Tuning a nanobody against YmgD

The target is the YmgD protein from Rhodobacterales, or possibly one domain of it: MLRYFSKYVVATACLFTLGGIAQADEAMDKIITTAQPFMHHSCGSVIASYGDDEAQVAEIVRLMAMVSLYNRQIDILAELPEEQDRDGLKDEFIEELEDACDDDPGMLLAGAVDLAVKETMEAFD

The starting binder is a 115-residue nanobody: EVQLVESGGGLVQAGESLRLSCAASGSISSADEVGWYRQPPGKQREGVAAISFSFLELYAESVKGRFAISKANAKNTVYLQMNSLRPEDTAVYYCKVAIGGRSYWGQGTQVTVSS

A model of the two together, with the target as the first chain:
């Protein structure tokens, strides 16, 4: 159970290759709207609901991470412009998300993703 | 280093309301997340409401539309307004604050909803 997210997040296109974008407000409105149906899930309930669909779980986490980056005003490409500077960013995000969810699978997932984004970017600061 | 004390629990009838308070010993204005969790008898602890930096107010499906979380930074206090209470809301309710890379929990307050 405690390692559920590593297989799902690994299946995603790198969350932070898209997160170098301070996205236009219209594009972010679409992302927020797409994420809205999933905002009630906990770390555990998203796996219970969608765990048979690795791509769906990965997409849910990606959407939440993109909203978090936008609202935190984080432009990954501006902050880490060289590709080698971004080495390990995905692995650190997965680790931080698992840390947020491990002791508390009942934590609301969007909150766990938001903390994981903050902690990941602090680690690469 | 941050201590949290919940209050406001008790025994109520289904359909009634309660307001829980969580008093913090220090500033919570810079908290990364504040939230309320509950542990029903014999079940795992579950998050019911949170305020996160990026998502503002988050609610579990079972409480959405009935519960409202708020934070009063000037009073270092987190609230949970619980309306239209149901017997399945019976649980020990815990406050959690994530700040400075650490999470702090209160001792819990019992809420019992009779039918």
């Amino acid at each position: 159970m405690l390692r559920y997210f590593s297989k799902y997040v690994v299946a995603t296109a790198c969350l932070f290759t898209l997160g170098g974008i301070a996205q236009a407000d219209e594009a972010m409105d679409k992302i927020i709207t797409t994420a809205q149906p999933f905002m009630h899930h906990s770390c555990g309930s998203v796996i219970a609901s969608y765990g048979d669909d690795e791509a769906q779980v990965a997409e849910i986490v990606r959407l939440m991470a993109m909203v978090s980056l936008y609202n935190r005003q984080i432009d990954i490409l501006a902050e880490l412009p060289e590709e080698q500077d971004r080495d390990g960013l995905k692995d650190e995000f997965i680790e931080e998300l698992e840390d947020a969810c491990d002791d508390d699978p009942g934590m609301l997932l969007a909150g766990a993703v938001d903390l994981a984004v903050k902690e990941t970017m602090e680690a690469f600061d | 280093e941050v201590q949290l004390v919940e209050s406001g629990g008790g025994l109520v009838q289904a359909g009634e309301s309660l307001r829980l308070s969580c008093a913090a010993s220090g500033s919570i204005s810079s908290a990364d997340e504040v939230g309320w969790y509950r542990q029903p008898p014999g079940k795992q602890r579950e998050g019911v409401a949170a305020i996160s930096f990026s998502f503002l107010e988050l609610y579990a499906e079972s409480v959405k539309g009935r519960f409202a979380i708020s934070k009063a930074n000037a009073k270092n206090t987190v609230y949970l307004q619980m309306n239209s209470l149901r017997p399945e809301d019976t649980a020990v309710y815990y406050c959690k604050v994530a700040i400075g890379g650490r999470s702090y929990w209160g001792q819990g307050t019992q809420v019992t909803v009779s039918s």

Residues are numbered sequentially along each chain, not by an antibody scheme. The site on the target is mostly helical. It includes a hydrophobic group made of Met39, Met64, Val67 and Ala110, the polar Ser68, Asn71 and Arg72, and a stretch with Gly111, Asp114, Leu115, Lys118 and Glu119. Target loops add His40, Asp104, Gly106, Met107 and Leu108. The nanobody meets this surface with its three CDR loops and part of its framework.

Every structure here is a prediction, and every effect on binding is a computed judgment of that predicted interface, not a measurement. Each trial mutates the parent sequence, meaning the best design so far, and is compared with it.

Trial 1. D32W and F53N change two binder loops at once. Asp32, in CDR1, lies against the target's Leu115 and forms a salt bridge with Lys118, close to the like-charged Glu119. Phe53, in CDR2, rests on the target's Arg72, and its backbone hydrogen-bonds to Asp114. The modelled interaction gets much weaker, and the variant has no reliable predicted placement. Tryptophan cannot make the salt bridge, and asparagine offers arginine no aromatic face, so either mutation could be responsible.

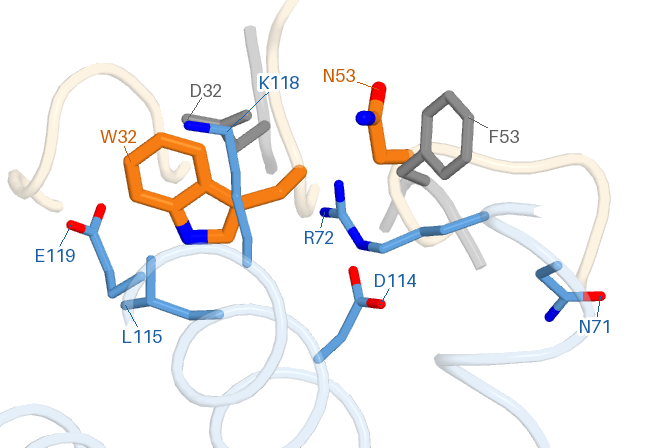
D32W and F53N near the target's Arg72, Asp114, Leu115 and Lys118, with old side chains in gray, new ones in orange and target residues in blue. Each close-up shows one of several predicted models, with close polar atoms joined by dashes; the text follows the consensus of the predictions, so the two can differ.

Trial 2. This trial pairs F55V in CDR2 with K96Y in CDR3. The binder's Phe55 nestles among the target's Met39, Met64, Val67, Ala110 and Asp114, while Lys96 forms a salt bridge with the target's Asp104. Together the mutations leave the modelled interaction far weaker, with no trustworthy pose to inspect. Valine is probably too short to fill the ring's space, and tyrosine has no positive charge to offer Asp104, but their effects cannot be separated.

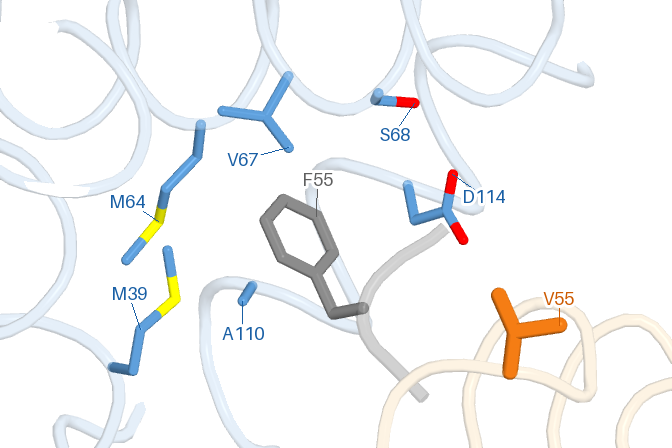
F55V laid onto the parent's pose, among the target's Met39, Met64, Val67 and Ala110.

Trial 3. Next come S54T and Y59R, both in CDR2. The binder's Ser54 is closely tied to the target: it hydrogen-bonds to Asp114 and to the backbone of Ser68, and its own backbone bonds to Asn71 and Asp114. Tyr59 only grazes the target's Met39, His40 and Leu108. The modelled interaction weakens sharply. Thr54 keeps some hydrogen bonds but loses the one to Ser68 and its backbone bond to Asp114, and the binder's Ser52 and Phe53 also stop bonding to Asp114. Arg59 stays peripheral. Threonine's extra methyl group may crowd the loop, though the arginine could share the blame.

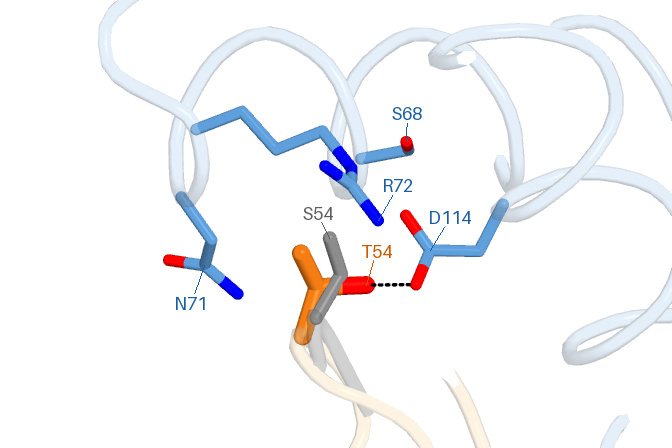
S54T beside the target's Ser68, Asn71, Arg72 and Asp114.

Trial 4. S54G, on its own, removes the serine side chain that sits against the target's Ser68 and Asp114 and hydrogen-bonds with both. Here the modelled interaction gets much weaker, and the binder no longer settles into a dependable position. Glycine has no hydroxyl and makes the backbone more flexible, so the serine probably both grips the target and helps hold CDR2 in shape.

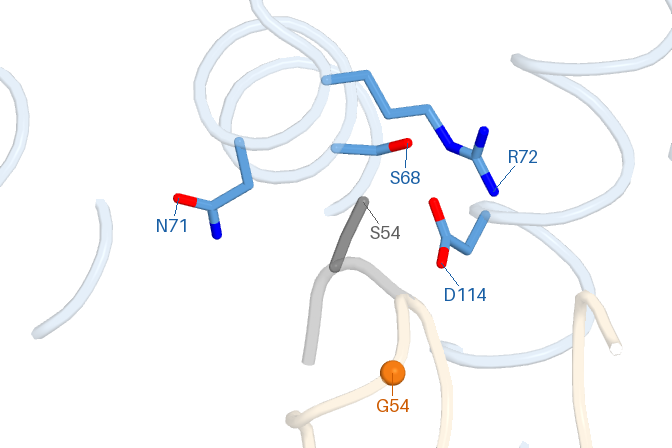
S54G laid onto the parent's pose, with the target's Ser68, Asn71, Arg72 and Asp114.

Trial 5. S52N and Y59L replace the CDR2 serine that hydrogen-bonds to the target's Asp114 and the tyrosine at the edge of the site. The result is a weaker modelled interaction. Asn52 touches Asp114 without bonding to it, and the backbones of the binder's Phe53 and Ser54 lose their bonds to that aspartate too. Leu59 makes the same glancing contacts as the tyrosine. This points tentatively to asparagine, whose longer side chain may not fit the geometry around Asp114.

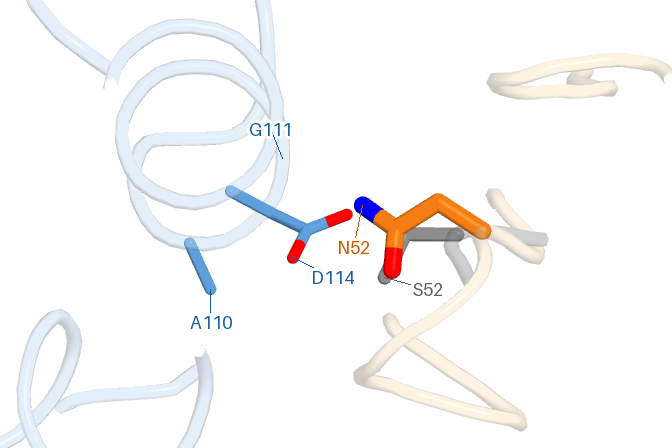
S52N near the target's Ala110, Gly111 and Asp114.

Trial 6. E57D shortens an acidic CDR2 side chain by one carbon. The binder's Glu57 has no lasting contact with the target. The modelled interaction becomes far weaker, and no convincing pose emerges. The contacts do not explain this. One possibility is that aspartate favors a different loop shape and disturbs the neighboring residues that do meet the target.

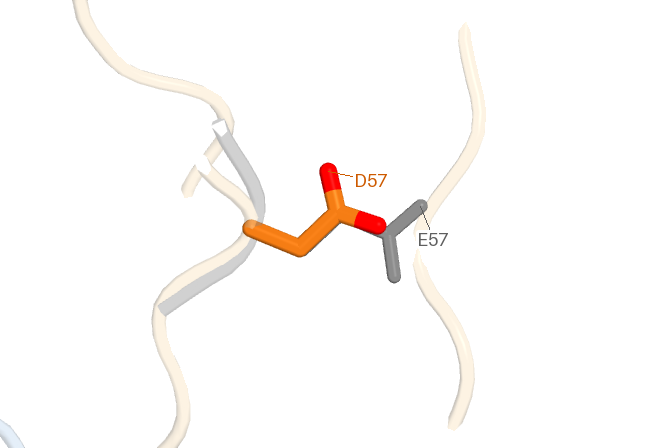
E57D laid onto the parent's pose, with no target residue close enough to be drawn.

Trial 7. E33L swaps a charged CDR1 residue for a hydrophobic one. The binder's Glu33 lies against the target's Gly111 and has no salt bridge across the interface. The modelled interaction gets stronger. Leu33 keeps the contact with Gly111 and also reaches the target's Met107, while the binder's Ser52 now sits snugly against Asp114. This nonpolar patch probably suits a hydrocarbon side chain better than a carboxylate, which is costly to shield from water without a partner. The E33L variant becomes the parent sequence.

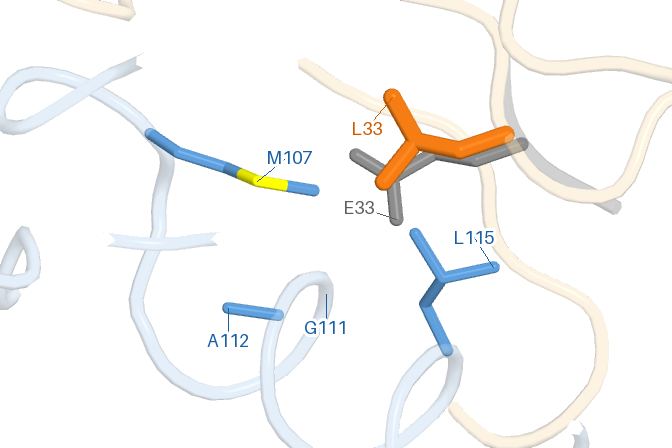
E33L facing the target's Met107, Gly111, Ala112 and Leu115.

Trial 8. S52G strips the side chain from the binder's Ser52, which touches and hydrogen-bonds to the target's Asp114. With this mutation the modelled interaction gets weaker. Gly52 makes no persistent contact, Phe53 loses its backbone bond to Asp114, and Ser54 comes away from the target's Ser68. Taken with the asparagine in trial 5, this suggests that a small hydroxyl side chain here helps position the residues that follow it.

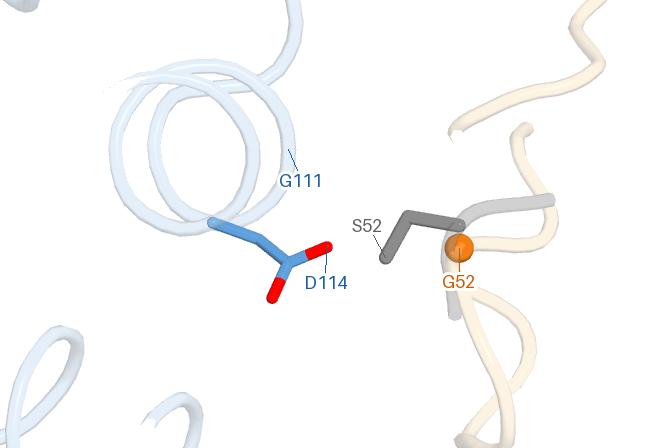
S52G next to the target's Gly111 and Asp114.

Trial 9. F53Y adds a hydroxyl to the binder ring that rests on the target's Arg72, and S54R puts a long, positive side chain where serine bonds to Ser68, Asn71 and Asp114. The modelled interaction ends up much weaker. Tyr53 lies against Asn71 and Arg72, Arg54 touches only Asn71, and the binder's residues 52 to 54 all lose their bonds to Asp114. A new salt bridge from the binder's Asp32 to Arg72 does not make up for it. Arginine might seem a natural partner for Asp114, but it is probably too bulky for this spot. The tyrosine's share is unknown.

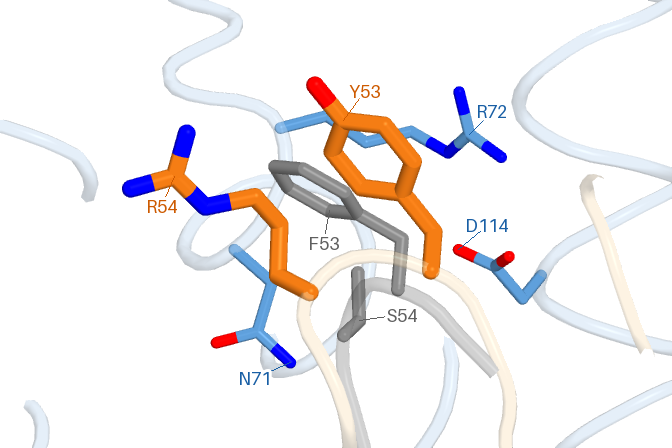
F53Y and S54R near the target's Asn71, Arg72 and Asp114, with the old binder laid onto the new pose.

Trial 10. F55L keeps position 55 of the binder hydrophobic but removes the ring that contacts the target's Met39, Met64, Val67, Ala110 and Asp114. The modelled interaction weakens. Leu55 reaches only Ala110, and nearby, the binder's Ser52 and Ser54 lose their hydrogen bonds to Asp114 and Ser68 respectively. Being hydrophobic is apparently not enough. The size and flat shape of phenylalanine seem necessary to span this patch and steady the loop.

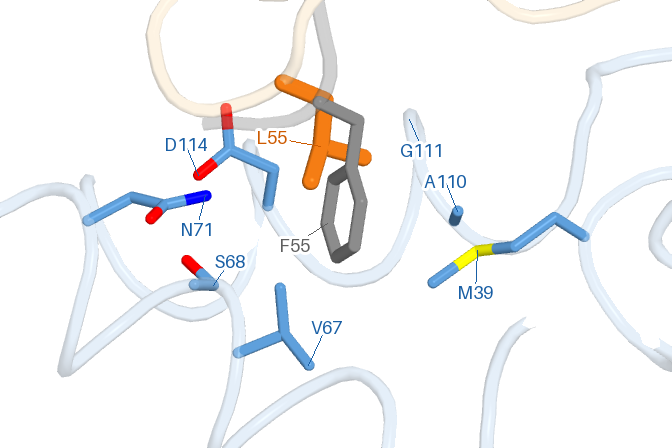
F55L among the target's Met39, Val67, Ser68, Ala110 and Asp114.

Trial 11. D32E lengthens the CDR1 aspartate that lies against the target's Leu115 and pairs with Lys118, near Glu119. The modelled interaction stays about the same. Glu32 still touches Leu115 and Lys118, but its salt bridge is now with the target's Arg72. Trading one positive partner for another appears to be roughly neutral, and the parent sequence keeps Asp32.

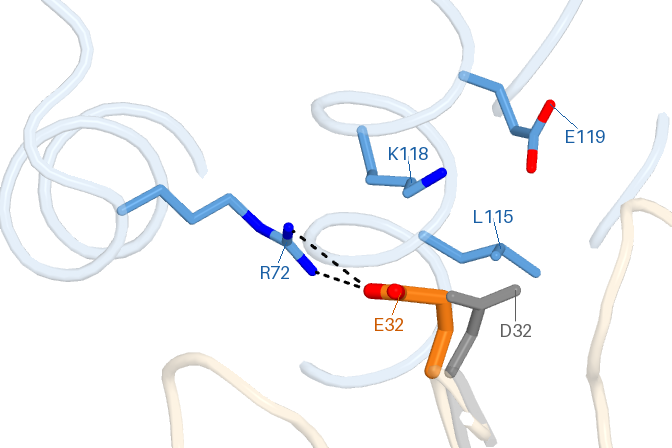
D32E with the target's Arg72, Leu115, Lys118 and Glu119.

Trial 12. S54Y keeps a hydroxyl but mounts it on a large ring, replacing the binder serine that bonds to the target's Ser68, Asn71 and Asp114. A much weaker modelled interaction follows. Tyr54 lies against Asn71 and Arg72 and retains only the backbone bond to Asn71, while the binder's Ser52 and Phe53 lose their bonds to Asp114. With glycine also faring badly, the position seems to need a hydroxyl close to the backbone, with little bulk around it.

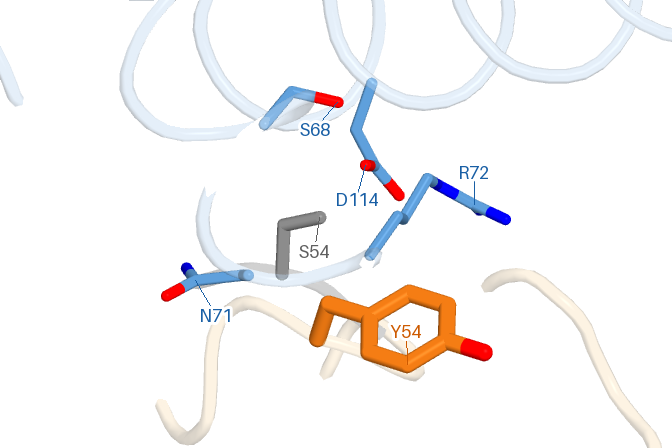
S54Y beside the target's Ser68, Asn71, Arg72 and Asp114.

Trial 13. F55L returns, this time with L58I, also in CDR2. In the parent sequence, Phe55 fills the target's hydrophobic patch, and Leu58 touches the target's Met39, Leu108 and Ala110. The modelled interaction gets far weaker. Leu55 has no stable contact, Ile58 keeps Leu108 and Ala110 but loses Met39, and the binder's Ser54 gives up bonds to Ser68 and Asp114. The drop is larger than with F55L alone, so isoleucine seems to add a cost in this setting, perhaps because it branches closer to the backbone.

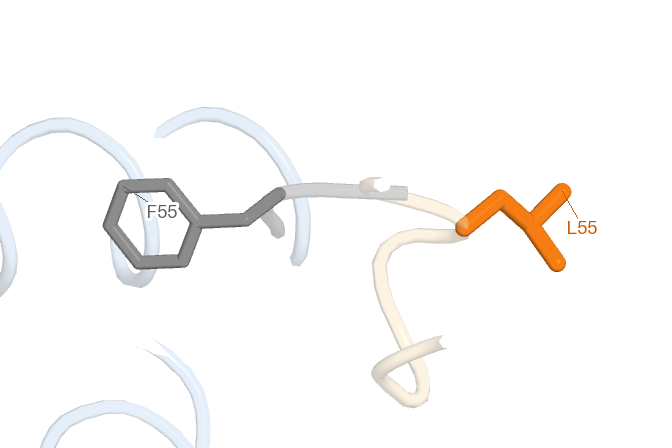
F55L with the old binder laid onto the new pose and no target residue close enough to be drawn.

Trial 14. L33V shortens the binder leucine that touches the target's Met107 and Gly111. Alongside it, Y59F removes the hydroxyl from the tyrosine that brushes the target's Met39, His40 and Leu108. This pair makes the modelled interaction stronger. Val33 keeps Met107 but no longer contacts Gly111, and Phe59 stays as peripheral as the tyrosine was. The contacts offer no clear explanation, and neither mutation can be credited alone. Both are carried forward in the new parent sequence.

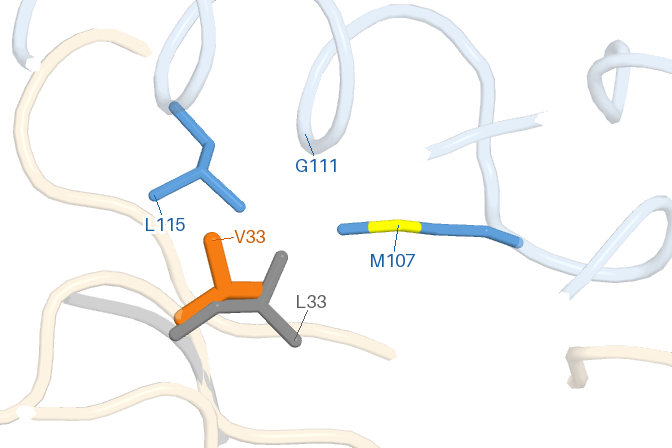
L33V near the target's Met107, Gly111 and Leu115.

Trial 15. F53N is now combined with L58M. The binder's Phe53 rests on the target's Arg72 and bonds to Asp114 through its backbone, while Leu58 in this parent contacts Ala110. The modelled interaction is weakened greatly. Asn53 merely skims Arg72 and Asp114, whereas Met58 keeps Ala110 and adds the target's Gly111. Losing the ring against arginine is the more visible damage, and it fits trial 1, but a cost from methionine cannot be excluded.

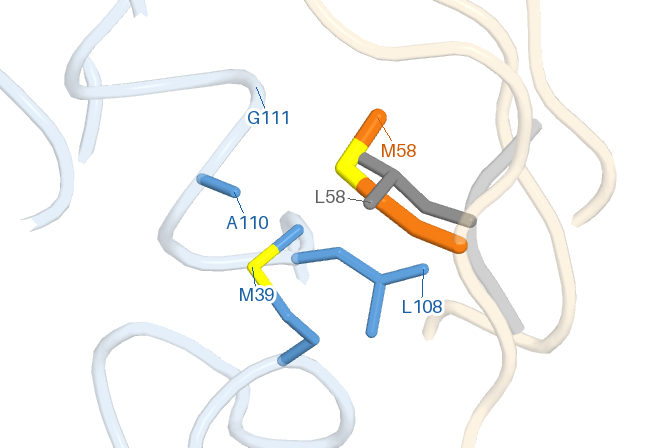
L58M near the target's Met39, Leu108, Ala110 and Gly111.

Trial 16. F53L and S54T alter neighboring binder residues: the ring on the target's Arg72, and the serine bonded to Ser68, Asn71 and Asp114. The modelled interaction gets much weaker. Leu53 hardly reaches Arg72 or Asp114, and Thr54 again lacks the bond to Ser68 and the backbone bond to Asp114. New contacts from the binder's Val33 to Gly111 and from Leu58 to Leu108 do not compensate. Both mutations plausibly loosen the same short stretch of CDR2.

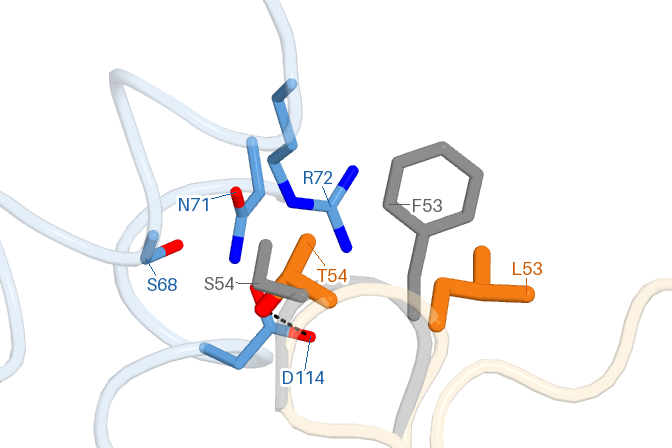
F53L and S54T with the target's Ser68, Asn71, Arg72 and Asp114.

Trial 17. V33E puts the original glutamate back in place of the binder valine that touches the target's Met107, leaving Phe59 as it is. The modelled interaction comes out weaker. Glu33 contacts Gly111 but not Met107, and the binder's Ser52 sits less closely against Asp114. This mirrors trial 7 and supports the inference that the patch prefers a hydrophobic side chain to an acidic one.

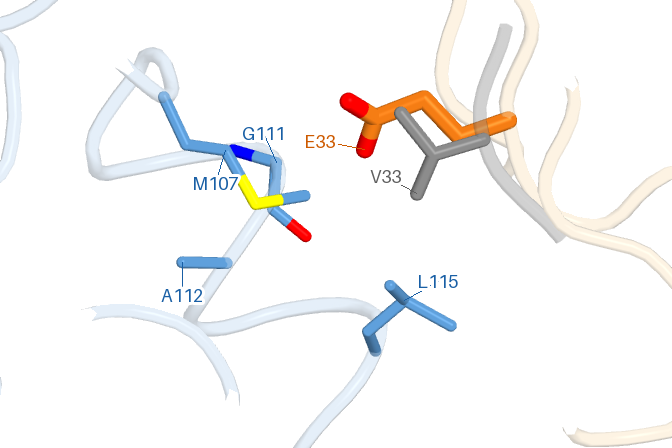
V33E facing the target's Met107, Gly111, Ala112 and Leu115.

The best design overall comes from trial 14 and differs from the start by E33V and Y59F. Its interface is predicted with confidence, and its modelled interaction is much stronger than the starting one. Its sequence is: EVQLVESGGGLVQAGESLRLSCAASGSISSADVVGWYRQPPGKQREGVAAISFSFLELFAESVKGRFAISKANAKNTVYLQMNSLRPEDTAVYYCKVAIGGRSYWGQGTQVTVSS

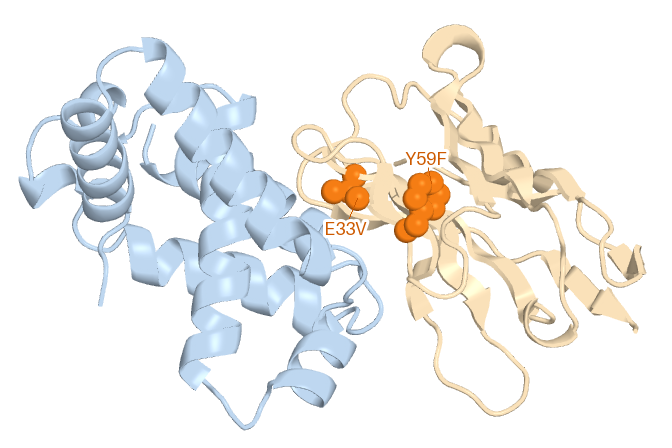
The final complex, with the target in pale blue, the binder in pale orange and the side chains that differ from the start as orange spheres.

So what does this target want from a binder? The predictions favor, above all, an intact CDR2. Ser52 and Ser54 supply small hydroxyl side chains around the target's Asp114, and Phe55 supplies a ring that spans Met39, Met64, Val67 and Ala110. Phe53 against Arg72 and Leu58 against Ala110 also look worth keeping, although neither is mutated alone. In CDR1, the predictions favor valine or leucine at position 33, facing the target's Met107, and accept either aspartate or glutamate at position 32.

The best design also keeps the binder's Lys96, Tyr37 and Trp105 around the target's Asp104, a backbone hydrogen bond from Gly47 to the target's Gly106, and Glu61 against the target's His40, though none of these is tested individually. Phe59 is compatible with the interface, but its own contribution is unresolved. The predictions argue against glutamate at position 33, glycine or larger side chains at 52 and 54, and smaller aliphatic residues at 55. They also disfavor aspartate at 57, even though the glutamate it replaces has no steady contact with the target.